Q: The target is the HTH-type transcriptional regulator MhqR from Clostridium: MNKKDTDLINIDPMELTFEVADEIVKVSEIINRFGEECYKKFKLTQVQFKVLYYLYLCGDEGSTSSTLSKKLGVKKPSVTTLIDRMTSKGIVMRQEDKNDRRYTKVIITEEGKDILVDILPDKENFIASLLGVLPEEQMQILYESLVKIRQRLTSYK

The starting nanobody is: ELQLVESGGGLVQAGGSLTVSCAASGSPISSYIVGWSRQAPGKERELVAEIFASGSIDYADTVKGRFTISRDNAKNTLYLQMNSLKPEDTAMYYCAAEGRYRWGVPGDDYWGQGTQVTVSG

Co-folded model of the target and the binder:
């Protein structure tokens, strides 16, 4: 019996489970750290980047503090403070909704869009480089496996 | 934006078959994880079947072997063929596509209005 066969026979399935979980955490931390370095160049927090990116996706329609709170999982008072700070930086602005004067919508500014133009290519290139070590077939299997794991938790909610 | 419209629901006797359809517009469904969920009265919504952009398919254990999901990319339409129907399959059936999650920002999922399937007997 060669060493490869002995090693495969002796692999503890529970130990592999913990090793997989640990590697997921390590990779997530690497990705998040790179994002934080990108945001620092513009004195943005991660949450501010998420607001900016979401508002970019909303376009001219913008969003509200209530929707931002729900979408990003941030409590509404914290969202108001966050938007005030971003408004002071000139990267978002508030606009009264002409169809409902009780609502103020938040819209990304041209300065805010310019920041995304600088940040997003760096994030994209990093992810492409990081995950590019995997053959395409392995990437597809990894993706579908992670989706199945996530969906199990969603089903319990 | 992607819009989903279900059709083909109805009343069917136990042991019978029915196919429901989901017509999509606004974007190609081939770019999404798309699937069927169902909700019976008084119960939580449950995933029934889904198909990945790659073409890989997953089924809930309760329907495996009886239901078949398929996708016609040219017609931008999703199907659920349901065979050997049981009264417990009675539910509102919803077509759904997962919203794009990117850079820590979740997209909204896309849902149709549903089509009722009622299995009698």
């Amino acid at each position: 019996m060669n060493k490869k066969d002995t090693d495969l026979i002796n692999i503890d399935p529970m130990e592999l489970t913990f090793e997989v979980a640990d590697e997921i955490v390590k990779v997530s931390e690497i990705i998040n750290r790179f994002g934080e370095e990108c945001y620092k160049k513009f004195k943005l927090t991660q949450v501010q980047f998420k607001v900016l990116y979401y508002l970019y996706l909303c376009g001219d329609e913008g969003s509200t503090s209530s929707t931002l709170s729900k979408k990003l999982g941030v409590k509404k008072p914290s969202v108001t403070t966050l938007i005030d700070r971003m408004t002071s930086k000139g990267i978002v602005m508030r606009q009264e909704d002409k169809n409902d004067r009780r609502y103020t919508k938040v819209i990304i500014t041209e300065e805010g869009k310019d920041i995304l133009v600088d940040i997003l290519p760096d994030k994209e290139n990093f992810i492409a480089s990081l995950l590019g070590v995997l053959p395409e077939e392995q990437m597809q299997i990894l993706y579908e496996s992670l989706v199945k794991i996530r969906q199990r938790l969603t089903s319990y909610k | 934006e992607l819009q989903l419209v279900e059709s083909g629901g109805g009343l069917v006797q136990a042991g019978g078959s029915l196919t429901v359809s989901c017509a999509a517009s606004g974007s190609p469904i081939s770019s999404y994880i798309v699937g069927w969920s169902r909700q019976a009265p008084g119960k939580e919504r449950e995933l029934v079947a889904e198909i990945f952009a790659s073409g890989s398919i997953d089924y809930a254990d309760t329907v495996k072997g009886r239901f078949t999901i398929s996708r016609d990319n040219a017609k931008n339409t999703l199907y659920l063929q349901m065979n050997s129907l049981k009264p417990e399959d009675t539910a509102m059936y919803y077509c759904a596509a997962e919203g794009r999650y990117r850079w820590g920002v979740p997209g909204d999922d896309y849902w149709g209005q549903g089509t009722q399937v009622t299995v009698s007997g």

A: Every structure and effect on binding here is computed from a prediction of the interface, not measured.

Q: True or false: in the first round, p.Ser54Lys/p.Glu98Asp changes the nanobody's binding very little.

A: False; predicted binding deteriorates. At binder position 54, lysine trades serine's hydrogen bonds to target Gln140 and Glu144 for a salt bridge to Glu136. The binder's shorter Asp98 keeps the salt bridge to target Arg150 but loses a hydrogen bond to Gln151. Either swap could be responsible, and the starting design remains the parent.

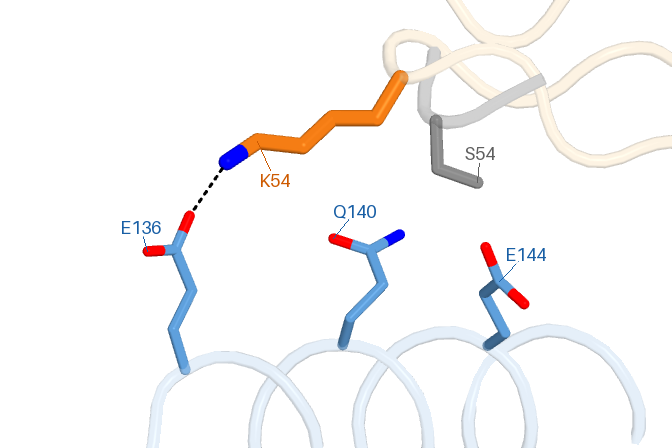
The p.Ser54Lys swap, with the old side chain gray, the new one orange, and target Glu136, Gln140 and Glu144 blue. Each close-up shows one of several predicted models, with close polar atoms joined by dashes; the text counts only contacts that most of the models share.

Q: Rate p.Ser54Gly/p.Pro106Ala as positive, negative or null for affinity.

A: Negative, by prediction. Binder Gly54 has no hydroxyl to bond with target Gln140 and Glu144. Binder Ala106 keeps the backbone hydrogen bond to target Lys71 but loses proline's packing there. Both swaps may also make their loops more flexible.

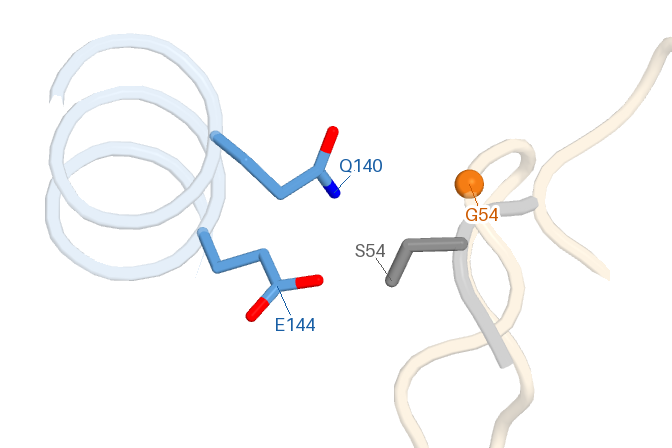
The p.Ser54Gly swap beside target Gln140 and Glu144.

Q: Is p.Val105Tyr/p.Asp108Trp predicted to improve on the parent?

A: No, it is a step backward. Binder Val105 nestles against target Lys50, Tyr53 and Tyr54, whereas tyrosine lies against Lys50, Lys71 and Leu72. Binder Trp108 gives up the salt bridge to target Lys71 and meets Gln151 instead. The nanobody shifts, perhaps to accommodate the bulk: its Tyr101 gains contacts, but its Trp103 leaves target Leu120 and Glu124.

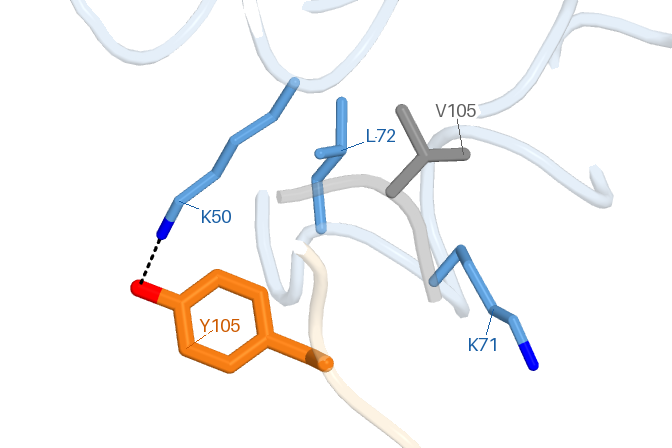
The p.Val105Tyr swap near target Lys50, Lys71 and Leu72, with the old binder laid onto the new pose.

Q: Does p.Glu98Gln/p.Arg102Pro bind more tightly or more loosely than the parent?

A: More loosely, as modelled. The binder's neutral Gln98 makes a hydrogen bond to target Arg150 in place of a salt bridge, and lets go of Gln151. Binder Pro102 still rests on target Tyr53, though neighboring loop contacts rearrange. The lost charge or proline's backbone constraint could be the cost.

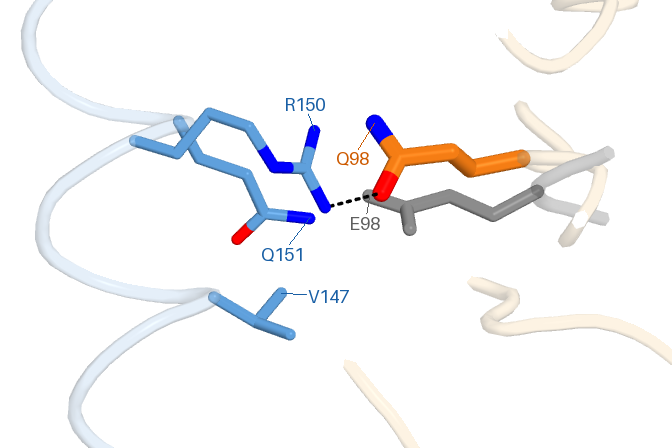
The p.Glu98Gln swap with target Val147, Arg150 and Gln151.

Q: True or false: p.Trp103Leu/p.Asp108Glu makes little difference.

A: False; predicted binding deteriorates sharply. Trp103, in the binder's CDR3 loop, sits among target Phe49, Tyr53, Leu120, Lys123, Glu124 and Ile127. Leucine reaches only Tyr53 and Lys123. Binder Glu108 preserves the salt bridge to target Lys71, so poor coverage of that largely hydrophobic patch is the likelier cause.

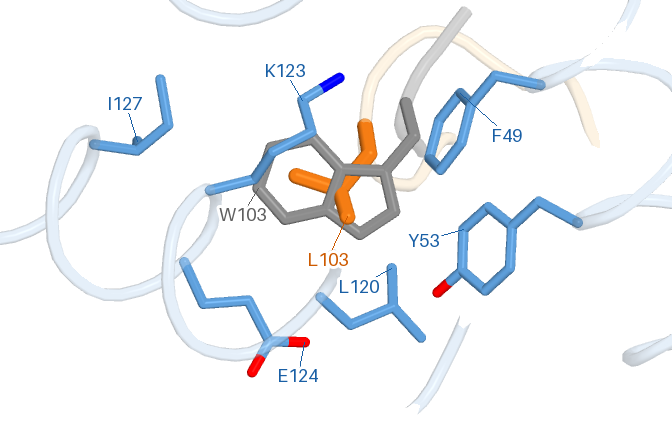
The p.Trp103Leu swap among target Phe49, Tyr53, Leu120, Lys123, Glu124 and Ile127.

Q: Is p.Trp103Ala/p.Pro106Gln positive, negative or null for affinity?

A: Strongly negative, by prediction. No reliable pose emerges, so the new contacts are unknown. The swaps remove both the large ring covering the target's Phe49 patch and the proline that rests against target Lys71.

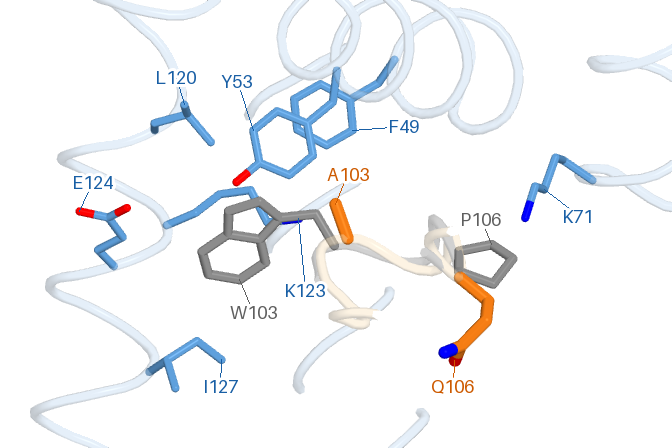
The p.Trp103Ala/p.Pro106Gln swaps, with target residues including Phe49, Tyr53, Lys71 and Lys123.

Q: Is p.Ile33Leu/p.Trp103Phe expected to be an improvement?

A: Yes, and it becomes the parent. In CDR1, binder Ile33 presses against target Val147, while leucine only grazes Tyr143, Val147 and Gln151. Binder Phe103 holds target Phe49, Tyr53, Leu120 and Lys123 but no longer reaches Glu124 or Ile127. A nonpolar ring seems to suit the patch, although these reduced contacts do not explain the gain.

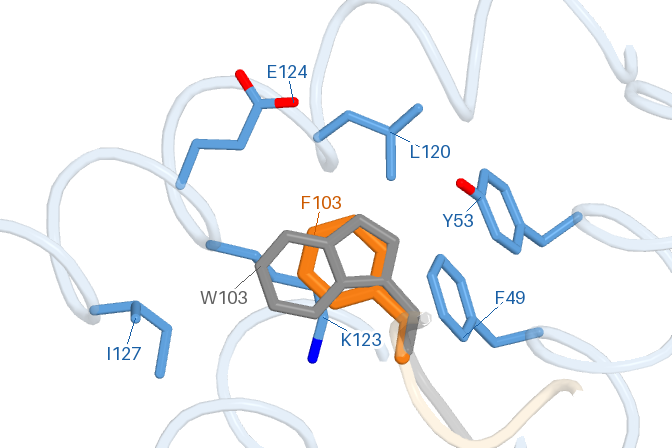
The p.Trp103Phe swap among target Phe49, Tyr53, Leu120, Lys123, Glu124 and Ile127.

Q: Does p.Phe52Leu/p.Glu98Arg bind more tightly or more loosely than this new parent?

A: Far more loosely, as modelled. Phe52, in the binder's CDR2, lies along a target helix at Tyr143, Glu144 and Val147, which leucine merely brushes. Binder Arg98 loses the salt bridge to target Arg150, plausibly through repulsion, and finds no lasting partner. The nanobody also changes position.

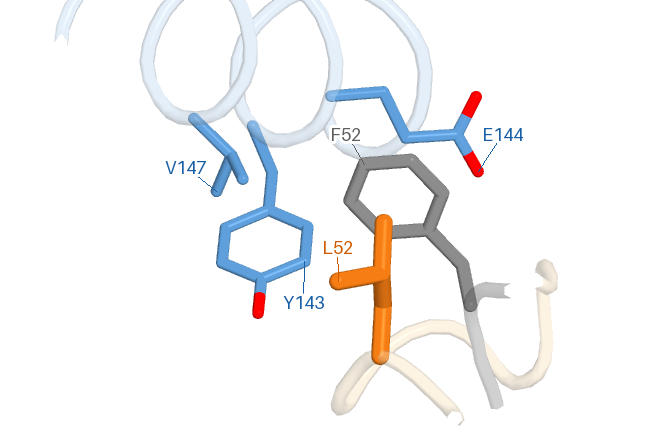
The p.Phe52Leu swap beside target Tyr143, Glu144 and Val147.

Q: True or false: p.Ser54Glu/p.Ser56Lys leaves binding much as it is.

A: False; predicted binding is much weaker. Both binder serines hydrogen-bond to target Glu144, and both bonds disappear. Binder Glu54 bonds to target Gln140 but brings a negative charge close to Glu144, which is probably unfavorable. Binder Lys56 leans on that glutamate without forming a salt bridge.

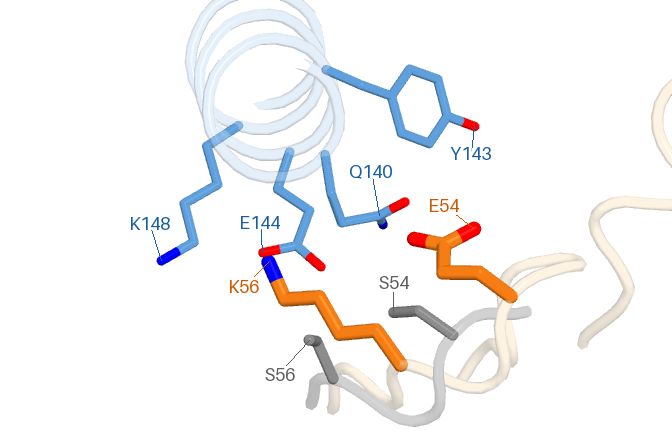
The p.Ser54Glu/p.Ser56Lys swaps with target Gln140, Tyr143, Glu144 and Lys148.

Q: Rate p.Ser54Arg/p.Phe103Trp as positive, negative or null.

A: Positive for predicted affinity, so both swaps join Leu33 in the parent. Binder Trp103 regains target Glu124 and Ile127. Binder Arg54 stays against target Gln140 but lacks serine's bond to Glu144, while binder Ser56 picks up a hydrogen bond to target Gln140. Broader aromatic coverage may help, but this round cannot separate the swaps.

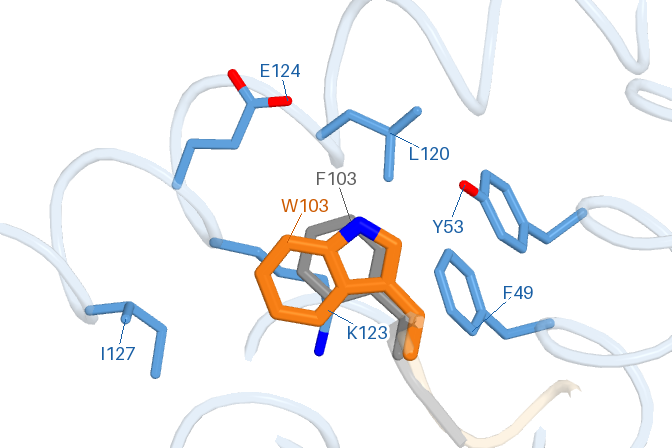
The p.Phe103Trp swap among target Phe49, Tyr53, Leu120, Lys123, Glu124 and Ile127.

Q: Is p.Glu50Tyr/p.Trp103Asp predicted to improve on that parent?

A: No, it is a large step backward. Binder Tyr50 touches target Gln151 without glutamate's hydrogen bond. Binder Asp103 forms a salt bridge with target Lys123 but abandons Leu120, Glu124 and Ile127. A charge pair seems a poor substitute for a broad ring here.

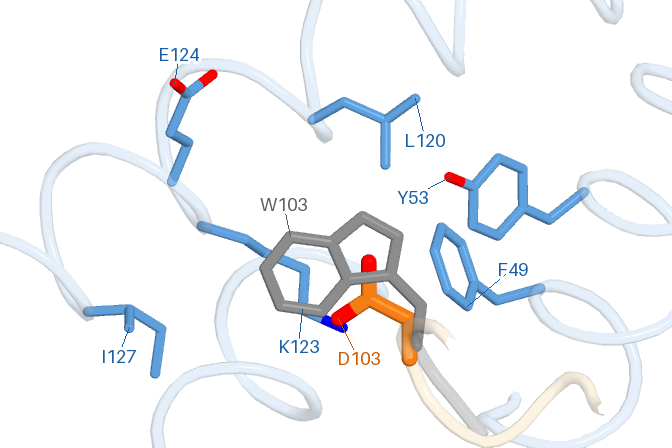
The p.Trp103Asp swap among target Phe49, Tyr53, Leu120, Lys123, Glu124 and Ile127.

Q: Is binding tighter or looser with p.Pro106Trp/p.Asp108Tyr?

A: Much looser, by prediction. Binder Trp106 keeps backbone bonding to target Lys71 and adds packing there and at Thr154. Binder Tyr108, however, loses the salt bridge and hardly reaches that lysine. Losing the charge, or proline's rigidity, may outweigh the added contact.

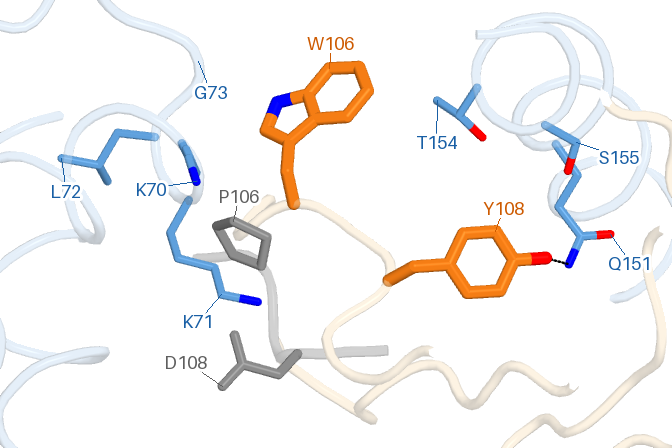
The p.Pro106Trp/p.Asp108Tyr swaps, with target residues including Lys71, Gln151 and Thr154.

Q: True or false: p.Trp103Tyr/p.Val105Arg changes binding very little.

A: False; modelled binding falls steeply. Binder Tyr103 retains only target Phe49, Tyr53 and Lys123. Binder Arg105 leaves valine's site at target Lys50, Tyr53 and Tyr54 for Lys71 and Leu72, and the pose moves. New salt bridges elsewhere apparently fail to offset the lost packing.

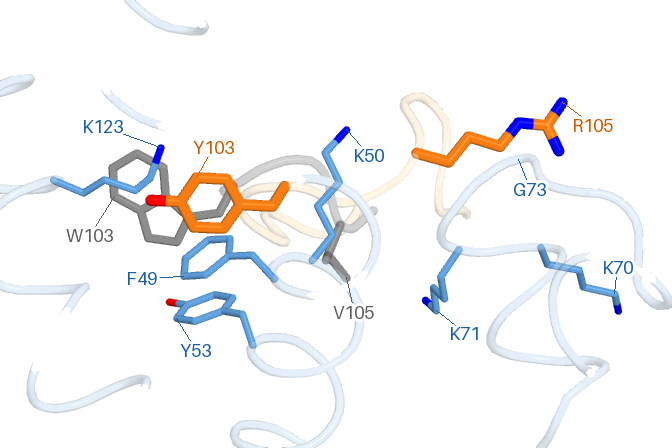
The p.Trp103Tyr/p.Val105Arg swaps, with target residues including Phe49, Lys50, Tyr53, Lys71 and Lys123.

Q: How does p.Ser56Thr/p.Asp58Ser rate: positive, negative or null?

A: Null, by prediction, so the parent stays. Binder Thr56 retains a hydroxyl and the hydrogen bonds to target Gln140 and Glu144, adding some packing against the latter. Binder Ser58 keeps little of aspartate's contact with target Lys148. That contact may matter little, unless the swaps cancel out.

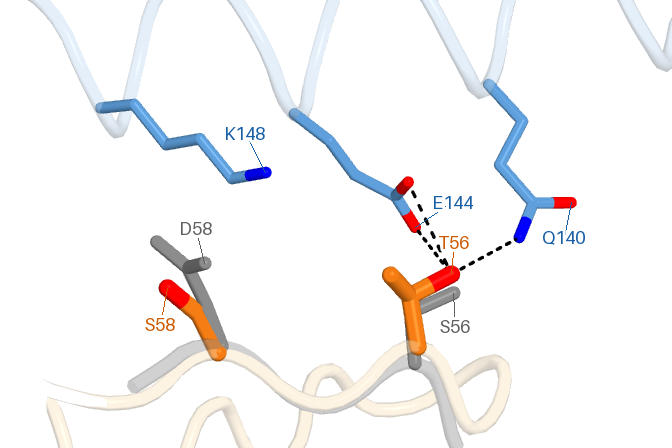
The p.Ser56Thr/p.Asp58Ser swaps with target Gln140, Glu144 and Lys148.

Q: Is p.Phe52Leu/p.Gly107Ala expected to beat the parent?

A: No, it falls far behind. Binder Leu52 keeps target Tyr143 but loses Glu144 and Val147. Binder position 107 only skims target Lys71 either way. The missing ring is the visible suspect, though replacing glycine could also strain CDR3.

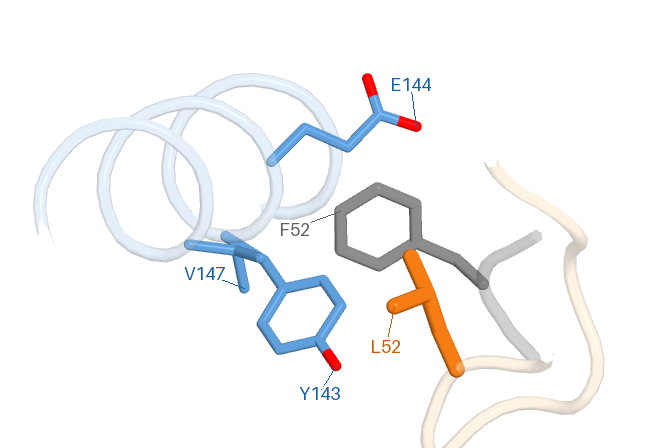
The p.Phe52Leu swap with target Tyr143, Glu144 and Val147.

Q: Does p.Phe52Ile/p.Gly104Glu hold the target more tightly or more loosely?

A: Far more loosely, as computed. Binder Ile52 keeps target Val147 but loses Tyr143 and Glu144; like leucine, it seems unable to span the surface that phenylalanine covers. Binder Glu104 settles against target Lys50, which glycine scarcely meets, yet makes no salt bridge.

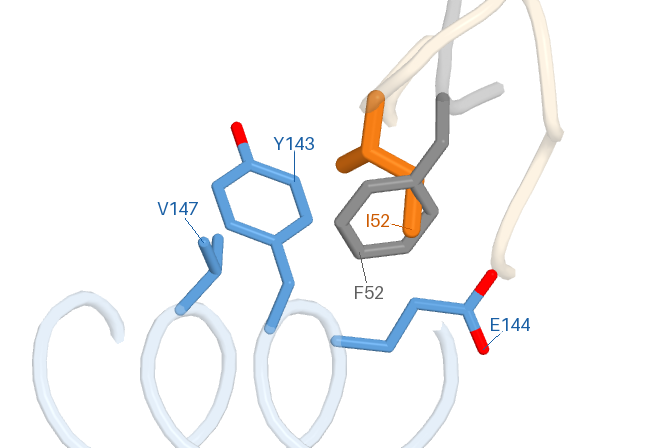
The p.Phe52Ile swap with target Tyr143, Glu144 and Val147.

Q: True or false: p.Leu33Ile/p.Val105Tyr has little effect.

A: False; predicted binding deteriorates greatly. Binder Ile33 restores packing against target Val147. Binder Tyr105 contacts target Tyr54 and Lys71 but loses Lys50 and Tyr53, and binder Pro106 loses its backbone bond to that same Lys71. As in the earlier round with Tyr105, the ring may be too large for valine's site, though the swap at 33 could contribute.

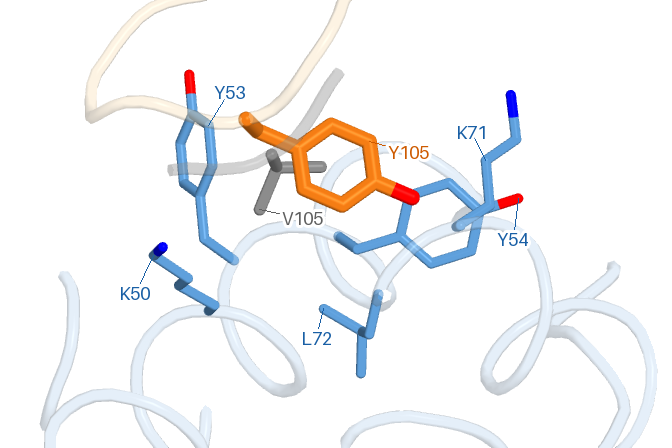
The p.Val105Tyr swap with target Lys50, Tyr53, Tyr54, Lys71 and Leu72.

Q: Rate p.Phe52Trp/p.Gly107Asp as positive, negative or null.

A: Strongly negative for predicted affinity. Binder Trp52 keeps phenylalanine's partners and adds target Lys148, while binder Asp107, like glycine, hardly meets target Lys71. Target Gln140 now bonds to binder Arg54 instead of Ser56. These contacts do not account for so large a drop.

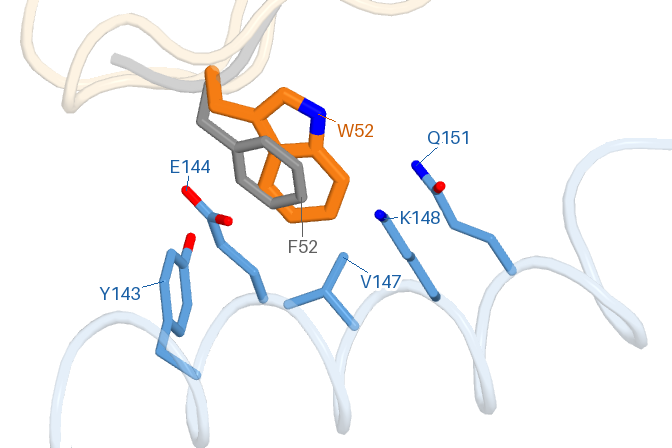
The p.Phe52Trp swap with target Tyr143, Glu144, Val147, Lys148 and Gln151.

Q: Which design comes out best overall?

A: The one carrying p.Ile33Leu/p.Ser54Arg, with tryptophan back at 103. It has a confidently modelled interface and is predicted to bind far better than the start. Neither swap is tested alone, and their contacts do not readily explain the gain.

Its sequence is: ELQLVESGGGLVQAGGSLTVSCAASGSPISSYLVGWSRQAPGKERELVAEIFARGSIDYADTVKGRFTISRDNAKNTLYLQMNSLKPEDTAMYYCAAEGRYRWGVPGDDYWGQGTQVTVSG

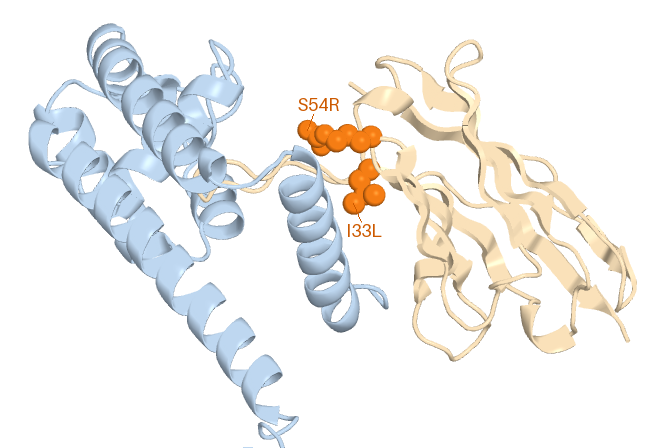
The whole final complex, with the target pale blue, the binder pale orange and the side chains that differ from the start as orange spheres.

Q: What does this target want from a binder?

A: The predictions favor two aromatic anchors: tryptophan or phenylalanine at binder position 103, against target Phe49, Tyr53, Leu120 and Lys123, and phenylalanine at binder position 52, across target Tyr143, Glu144 and Val147. They also favor the binder's compact Val105 against target Lys50, Tyr53 and Tyr54, and the pairing of binder Leu33 with Arg54.

Around these, the favored design keeps binder Glu98 and Asp108 opposite target Arg150 and Lys71, and binder Glu50 bonded to target Gln151. A small hydroxyl side chain at binder position 56 serves target Gln140 and Glu144, and the backbone of binder Pro106 holds target Lys71.

Because the swaps come in pairs, each lesson is an inference. On the binder, the predictions argue against small or aliphatic replacements for the anchors, bulk at 105, an acid at 54, removing the acids at 98 and 108, and replacing the glycines or proline at 104, 106 and 107. Extra contacts alone are no assurance of better predicted binding.